Designing a minibinder against a Thioalkalivibrio nitratireducens sulfurtransferase

The target is a sulfurtransferase from Thioalkalivibrio nitratireducens.

Target sequence: MPSEMNEVLNPHSVTHDSDFKHAPSDWTREQAIQKARSEGLELTDEHWEVIRALQEFYDRHQDNVIRLRELHDALEERFHSRGGRKHLFDLLPGGPVAQGCRFAGLKAPSGSEQPAFGSVS

Starting binder: QEEEENIFELFEKFFEKFKENYGELYGYEIAADDDNGYEMLMYMEKDNNEYQVFGDTDESDPSSPTLFIAILTKDYDDDEIEEEEEFDVYELLQ

Computed backbone of the complex, before any changes:
């Protein structure tokens, strides 16, 4: 089911994937899988956990400046008992936030080639 | 002036000094945008410790950045941060 915010504002954006309650309106698992494969990765259950965590964080912080360190801390907290940050970089060698956001359909604060004015507002 | 280029040069200099003292880098990410300034994160592992380095531009004046580096050490056995040191990167490199 879609998040309450997305469903209220964008009926067309209703997501029917109950495992990804905070996903952007046009995001699909298939998009994430294809994107990951183009970067040399096969998505596992843990990758989906990272994607969900990032989508939830962005949904909860829509009105705030989102900092790179805050995203890393949020991910580490979810993986703290499973090797923490080192494990996150093993899962996402191109960067847990940079790669994770690409797979999650989000604009990372760490988009090195991105203009800032349009990323996460 | 390109903030990314200047901070990236300082980051590279700091990383080379830091690597000699703390070990090999196993991950890093860098973010830059006009509203948030410049952030860098580096993570290194040595002798069962994780070293976390956070570089950040001064939020109060992104157009004239002062780069601060916080180094956090996390002992994997205790799973707690044992120490934190902060540096003005100019003091470390000049």

All structures and outcomes here come from computer prediction, and real binding may differ.

Candidate 1 makes the binder swaps Y26A + E39G + Y43A + D56E. Tyr26 and Tyr43 lie against target Arg85 and Phe89, Glu39 and Asp56 form salt bridges with target Arg67, and Glu39 also hydrogen-bonds to the target backbone at Leu68 and Arg69. This binder is predicted to bind more weakly than the reference, the best design so far and here the starting one. The pose moves, both salt bridges vanish and neither alanine reaches Arg85. Stripping both patches at once probably costs too much.

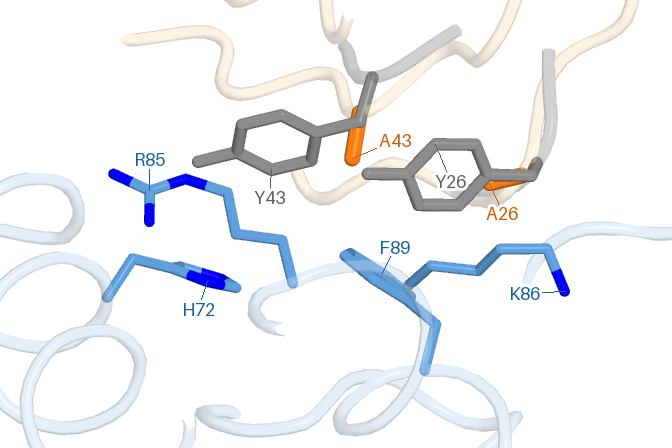
Y43A and Y26A near target Arg85, Lys86 and Phe89, with old side chains gray, new ones orange and target residues blue. In every panel, a dashed line is a polar contact in that particular model; the text follows the consensus of the predictions, so the two can differ.

Candidate 2 is E39L + L41K + K74Y. Glu39 holds the target's Arg67 to Arg69 stretch, Leu41 rests on target Leu68, Arg69 and His72, and Lys74 has no lasting contact. The swaps are predicted to compromise affinity severely, and no reliable pose emerges. Leucine cannot make Glu39's side-chain hydrogen bonds, and Lys41 would bring positive charge near Arg69; either could be responsible.

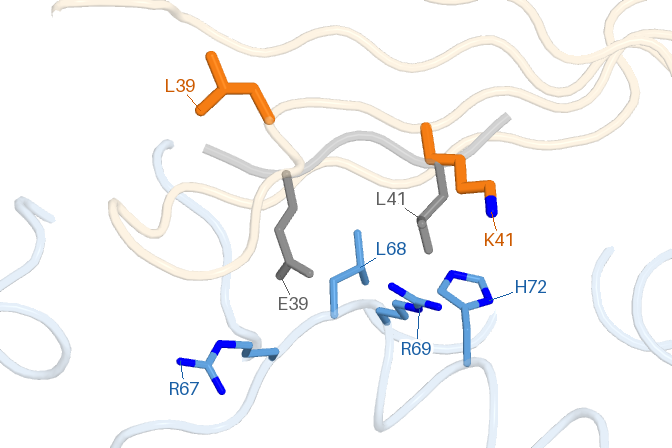
E39L and L41K beside target Arg67, Leu68, Arg69 and His72.

Candidate 3 is Y26N + E39Q + L41V. Tyr26 covers target Arg85, Lys86 and Phe89, while Glu39 and Leu41 share target Leu68. Against the reference, it likely wins on binding, and it becomes the new reference. Asn26 touches only Lys86, Gln39 loses the salt bridge but still bonds to the Leu68 backbone, and Val41 keeps leucine's partners. Smaller side chains may seat the sheet more comfortably, though no single swap can be credited.

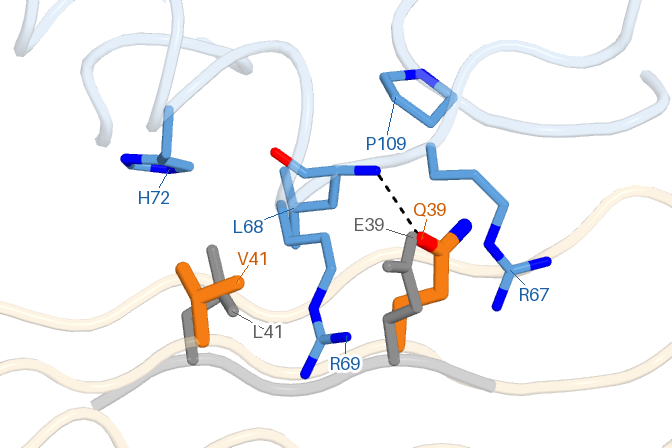
E39Q and L41V beside target Arg67, Leu68, Arg69 and His72.

Candidate 4 is A32E + V41A + F54W. Ala32 grazes target Pro109 and Ser110, Val41 sits on target Leu68, Arg69 and His72, and Phe54 leans on Arg69. With these swaps, contact with the target should weaken sharply. The model cannot place the binder with confidence. Lost hydrophobic bulk at 41, crowding by tryptophan and the new charge at 32 are all possible causes.

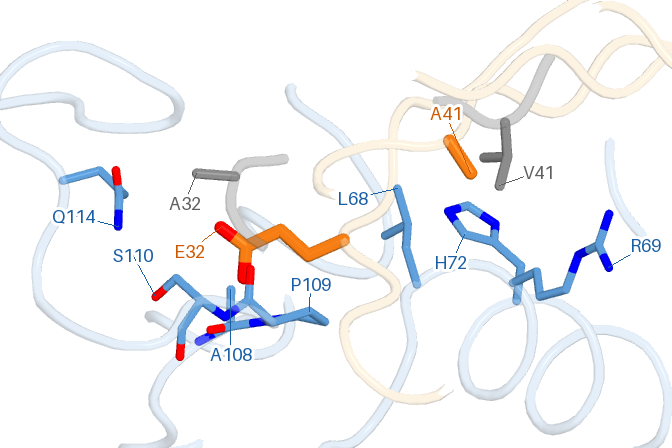
V41A and A32E, overlaid on the earlier design's pose, near target Leu68, His72, Pro109 and Ser110.

Candidate 5 is Y43N + Q52D + D79K. Tyr43 touches target His72, Arg85 and Phe89 and hydrogen-bonds to Arg85, Gln52 only brushes Arg85, and Asp79 has no stable partner here. Its predicted binding is judged better than the reference's, so all three swaps carry forward. In an adjusted pose, Asn43 fits against target Arg85, Lys86 and Phe89, Asp52 forms a salt bridge with Arg85, and Lys79 stays free. Pairing an acid with this basic helix plausibly helps.

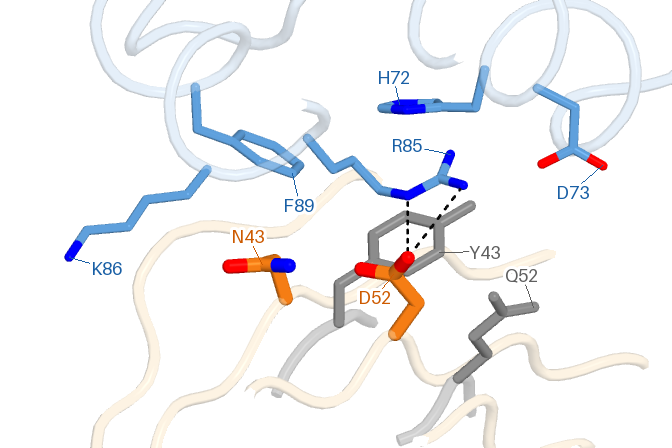
Y43N and Q52D among target His72, Arg85, Lys86 and Phe89.

Candidate 6 is E3S + Y28F + K74A + Y76D. Tyr28 skims target Phe89, Lys74 pairs with target Glu76, and Glu3 and Tyr76 make no steady contact. Once these swaps are in, affinity is expected to be higher, and this becomes the reference. Phe28 still skims Phe89, while Ala74 and Asp76 graze target His80. These light contacts explain little. The gain may come from a shifted pose, in which binder Gln39 bonds to the target's Arg69 backbone and binder Glu50 meets target Lys86.

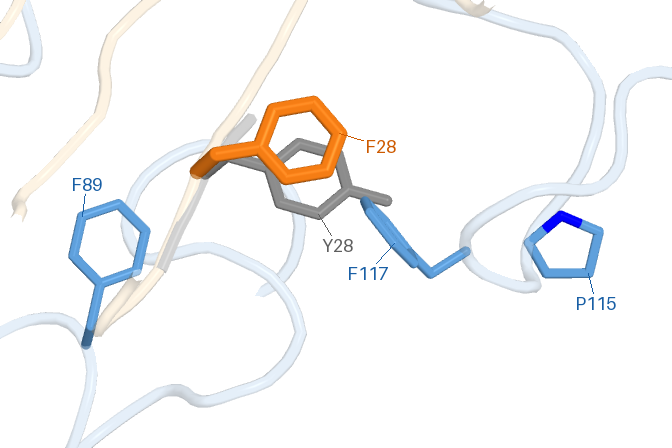
Y28F near target Phe89, Pro115 and Phe117.

Candidate 7 is D33I + D77R + E84R. Asp33 forms a salt bridge with target Arg67, while Asp77 and Glu84 have no regular partners. This binder is predicted to bind more weakly than the reference. Ile33 touches Arg67 without pairing charges, Arg77 brushes target His80, and Arg84 comes close to target Arg69. Repulsion between those last two arginines is a plausible cause.

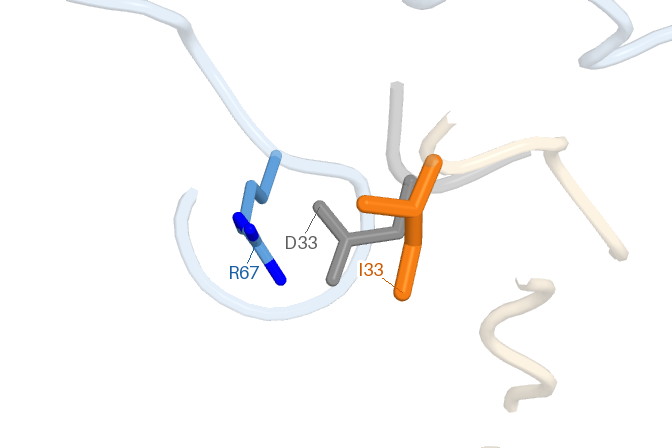
D33I beside target Arg67.

Candidate 8 is F11L + E29P + A32E + D56S. Glu29 nestles against target Leu68, Gly95, Pro96 and Val97, hydrogen-bonding to His72 and to the backbone of Val97 and Ala98. Ala32 and Asp56 graze target Ser110 and Arg67 respectively, and Phe11 has no steady contact. The swaps are predicted to compromise affinity heavily, leaving no dependable pose. Proline would remove Glu29's bonds and could distort the strand, although A32E is also a suspect, as in candidate 4.

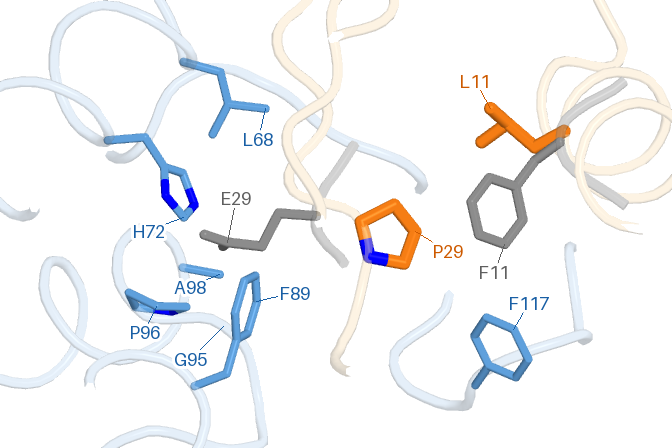
E29P and F11L, overlaid on the earlier design's pose, with target Leu68, His72, Pro96 and Phe117.

Candidate 9 is A32K + G37E + D77R. Of the old residues, only Ala32 reaches the target, lightly, at Ser110. Against the reference, it likely ties on binding and is not kept. Lys32 skims target Pro109, Ser110 and Gly111, while Glu37 and Arg77 find no partner. These peripheral sites seem to tolerate the new charges.

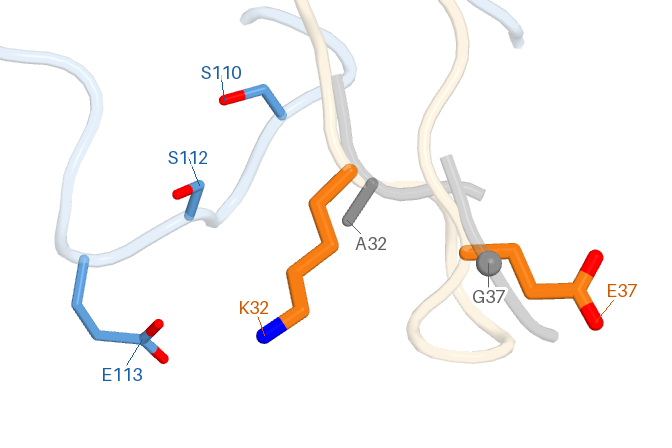
A32K and G37E near target Ser110, Ser112 and Glu113.

Candidate 10 is V41A + E45D + E50T + F54I. Val41 contacts target Leu68 and His72, Glu45 and Glu50 hold target Lys86, and Phe54 lies on target Arg69 and Arg85. With these swaps, contact with the target should weaken. Ala41 loses Leu68, Ile54 loses Arg85, Thr50 drops a hydrogen bond to the Lys86 backbone, and Asp45 keeps only the salt bridge. The shorter side chains probably leave the interface underfilled.

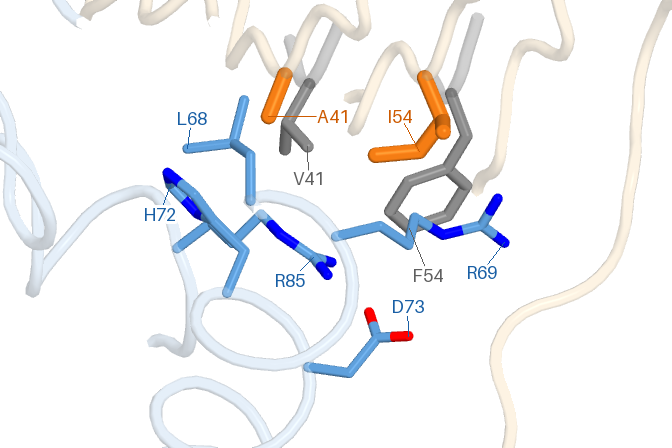
V41A and F54I facing target Leu68, Arg69, His72 and Arg85.

Candidate 11 is F28M + E29Q + Q39S + E50Q. Phe28 grazes target Phe89, and Glu29, Gln39 and Glu50 bond to the target backbone around Val97, Leu68 and Lys86 respectively. Its predicted binding is judged equivalent, and the reference stays. Gln29 keeps the bonds to target His72 and Val97 but not Ala98, Ser39 loses its backbone bonds, and Met28 changes little. Gln50 adds a bond to the target's Gly83 backbone, which may offset the losses.

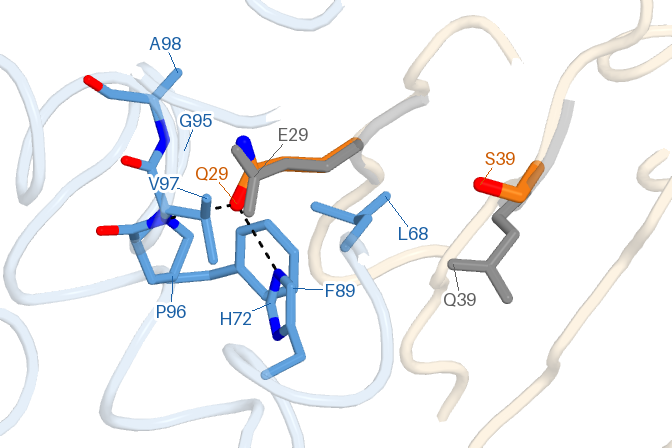
E29Q and Q39S near target Leu68, His72, Val97 and Ala98.

Candidate 12 is F11N + E29Q + A32L + D34E. Glu29 occupies its site by target His72 and Val97, Ala32 and Asp34 brush target Ser110 and Val65 respectively, and Phe11 has no lasting contact. With these in the sequence, affinity is expected to be lower. Gln29 bonds as in candidate 11 and Leu32 grazes target Gly111, but the pose shifts and binder Asp33 loses target Arg67. Since E29Q also appears in a tie, the other swaps may matter more, perhaps by disturbing the binder's fold.

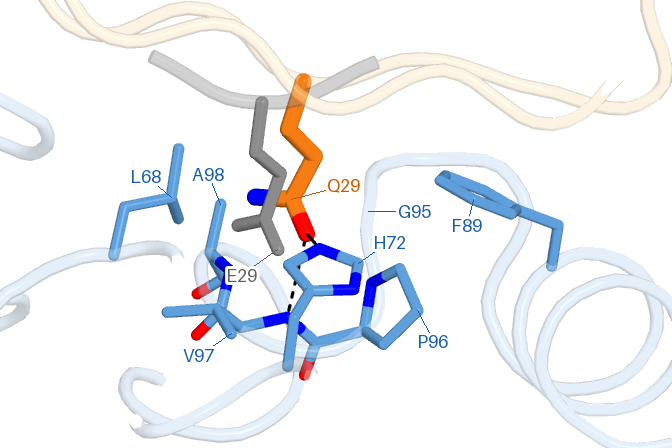
E29Q among target Leu68, His72, Phe89, Val97 and Ala98.

Candidate 13 is E29L + D77T + K79R. Glu29 bonds to target His72, Val97 and Ala98, Asp77 is free, and Lys79 pairs with target Glu76 while lying near target Arg85. This binder is predicted to bind far more weakly than the reference, and it has no trustworthy pose. Leucine is close to glutamate in size but has no side-chain hydrogen-bond acceptor, which suggests that position 29 needs a polar tip.

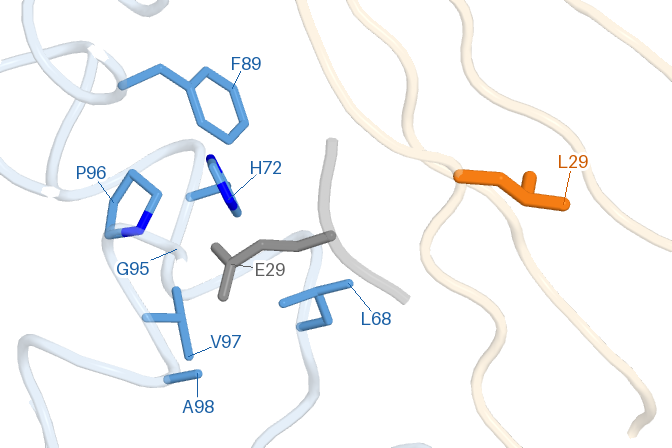
E29L, overlaid on the earlier design's pose, with target His72, Val97 and Ala98.

Candidate 14 is E5K + A32K + D33I. Glu5 has no steady contact, Ala32 grazes target Ser110, and Asp33 pairs with target Arg67. The swaps are predicted to spare affinity, and the reference is unchanged. Lys32 meets Ser110 with a hydrogen bond between backbones, Ile33 rests on Arg67, and binder Asp34 takes over the salt bridge. That substitution may cushion the loss of Asp33.

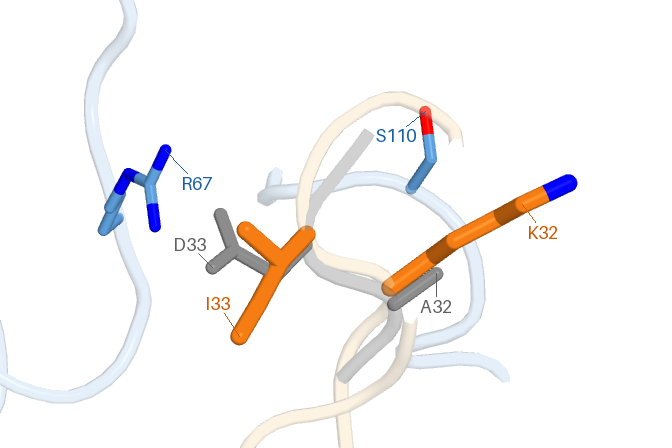
A32K and D33I beside target Ser110 and Arg67.

Candidate 15 is Q39E + N43H + D52N. Gln39 bonds to the target backbone at Leu68 and Arg69, Asn43 touches target Arg85, Lys86 and Phe89, and Asp52 pairs with Arg85. Against the reference, it likely loses on binding. Glu39 gains a salt bridge to target Arg67 but drops the Arg69 bond, His43 keeps the same neighbours, and Asn52 gives up its salt bridge. That loss, with looser contact around Lys86, may outweigh the gain.

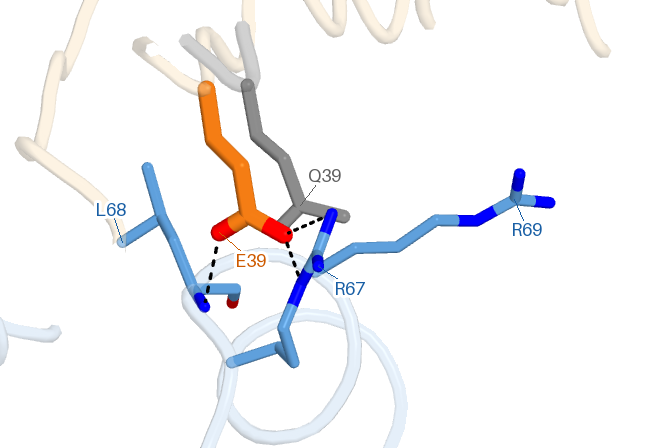
Q39E beside target Arg67, Leu68 and Arg69.

Candidate 16 is F8H + N26Y + D33N. Phe8 has no regular partner, Asn26 touches target Lys86, and Asp33 pairs with target Arg67. With these swaps, contact with the target should weaken. Tyr26 adds target Phe89 and a hydrogen bond to target Asp90, but Asn33 only brushes Arg67 and binder Asn43 loses target Arg85. The larger ring apparently fails to repay those losses.

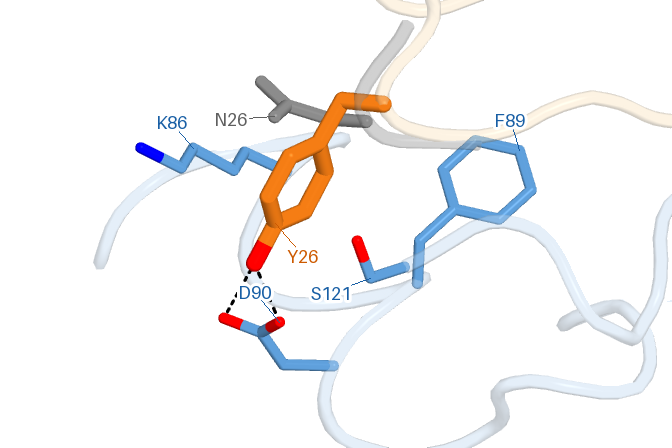
N26Y near target Lys86, Phe89 and Asp90.

Candidate 17 is A31E + A32S + D76F. Ala31 sits on target Leu68, while Ala32 and Asp76 graze target Ser110 and His80 respectively. Its predicted binding is judged worse than the reference's. Glu31 bonds to the backbone of Leu68 and Ser110, Ser32 also bonds to Ser110, and Phe76 loses touch. The pose moves, however, and contacts with target Arg67 and Lys86 are lost, so the new bonds may come at the expense of the overall fit.

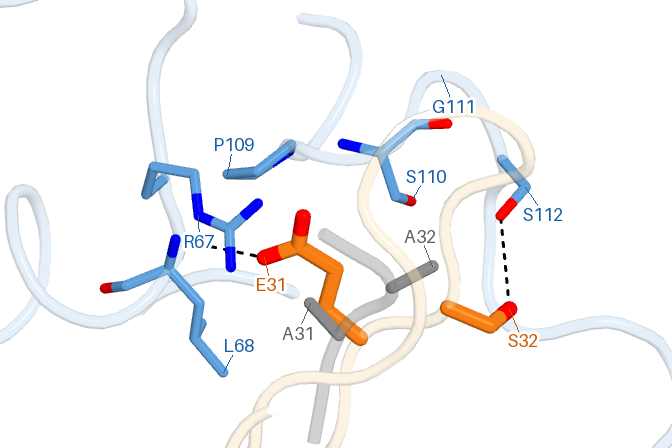
A31E and A32S near target Leu68, Pro109 and Ser110.

Candidate 18 is N26W + G27E + D76Q. Asn26 touches target Lys86, while Gly27 and Asp76 skim target Phe89 and His80 respectively. Once these are in, affinity is expected to be much lower. Gln76 hydrogen-bonds to His80, but Trp26 finds no stable contact, and Glu27 lies on Phe89 close to target Asp90. Repulsion between those acids and a poorly fitting tryptophan are plausible causes.

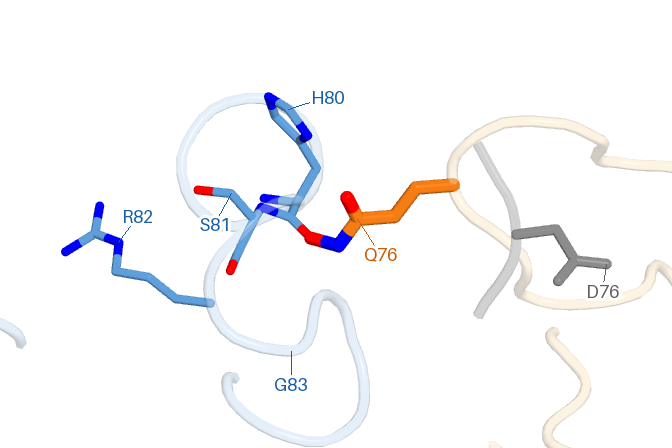
D76Q near target His80, Ser81, Arg82 and Gly83.

Candidate 19 is Q39E + V41I + D77P. Gln39 holds the target's Arg67 to Arg69 stretch, Val41 contacts target Leu68 and His72, and Asp77 is free. This binder is predicted to bind about as strongly as the reference, which stays. Glu39 keeps both backbone bonds, Ile41 also reaches Arg69, and Pro77 touches nothing steadily. These conservative interface swaps seem to preserve the fit.

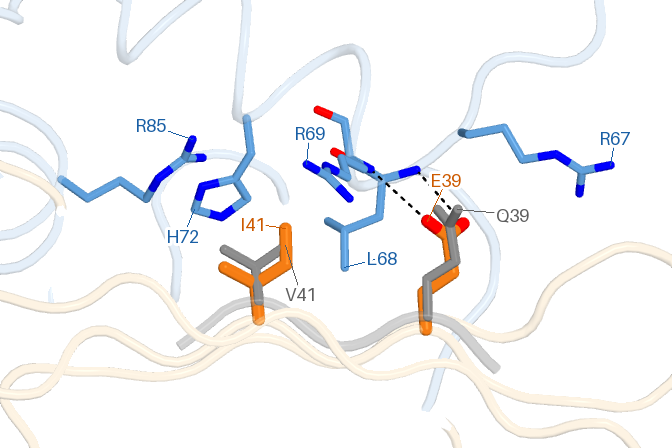
V41I and Q39E beside target Arg67, Leu68, Arg69 and His72.

The best design overall is candidate 6, which combines its own swaps with those of candidates 3 and 5. It has a confidently modelled interface and is predicted to bind far better than the start.

Final binder: QESEENIFELFEKFFEKFKENYGELNGFEIAADDDNGYQMVMNMEKDNNEYDVFGDTDESDPSSPTLFIAILTADDDDKEIEEEEEFDVYELLQ

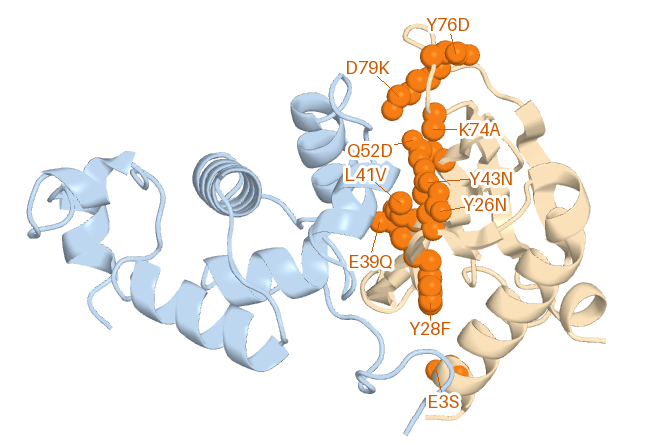
The final complex, with the target pale blue, the binder pale orange and side chains that differ from the start as orange spheres.

For this target, the predictions favor a sheet that combines polar anchors with modest hydrophobic packing. Binder position 29 wants glutamate, or possibly glutamine, to bond to target His72 and the backbone around Val97. Position 39 suits glutamine or glutamate against the target's Leu68 and Arg69 backbone, although serine appears in a tie. Target Leu68 is best covered by alanine at 31 and valine or isoleucine at 41, with binder Phe54 lying on target Arg69 and Arg85.

The predictions also favor acids facing the target's basic residues: binder Asp52 for Arg85, Glu45 and Glu50 for Lys86, and an acid at 33 or 34 for Arg67. Compact asparagines do well at 26 and 43. They disfavor designs with leucine or proline at 29, alanine or lysine at 41, glutamate at 32, tryptophan at 26 or 54, or new like charges near target Arg69 and Asp90. Because the swaps always come in groups, each of these preferences is an inference.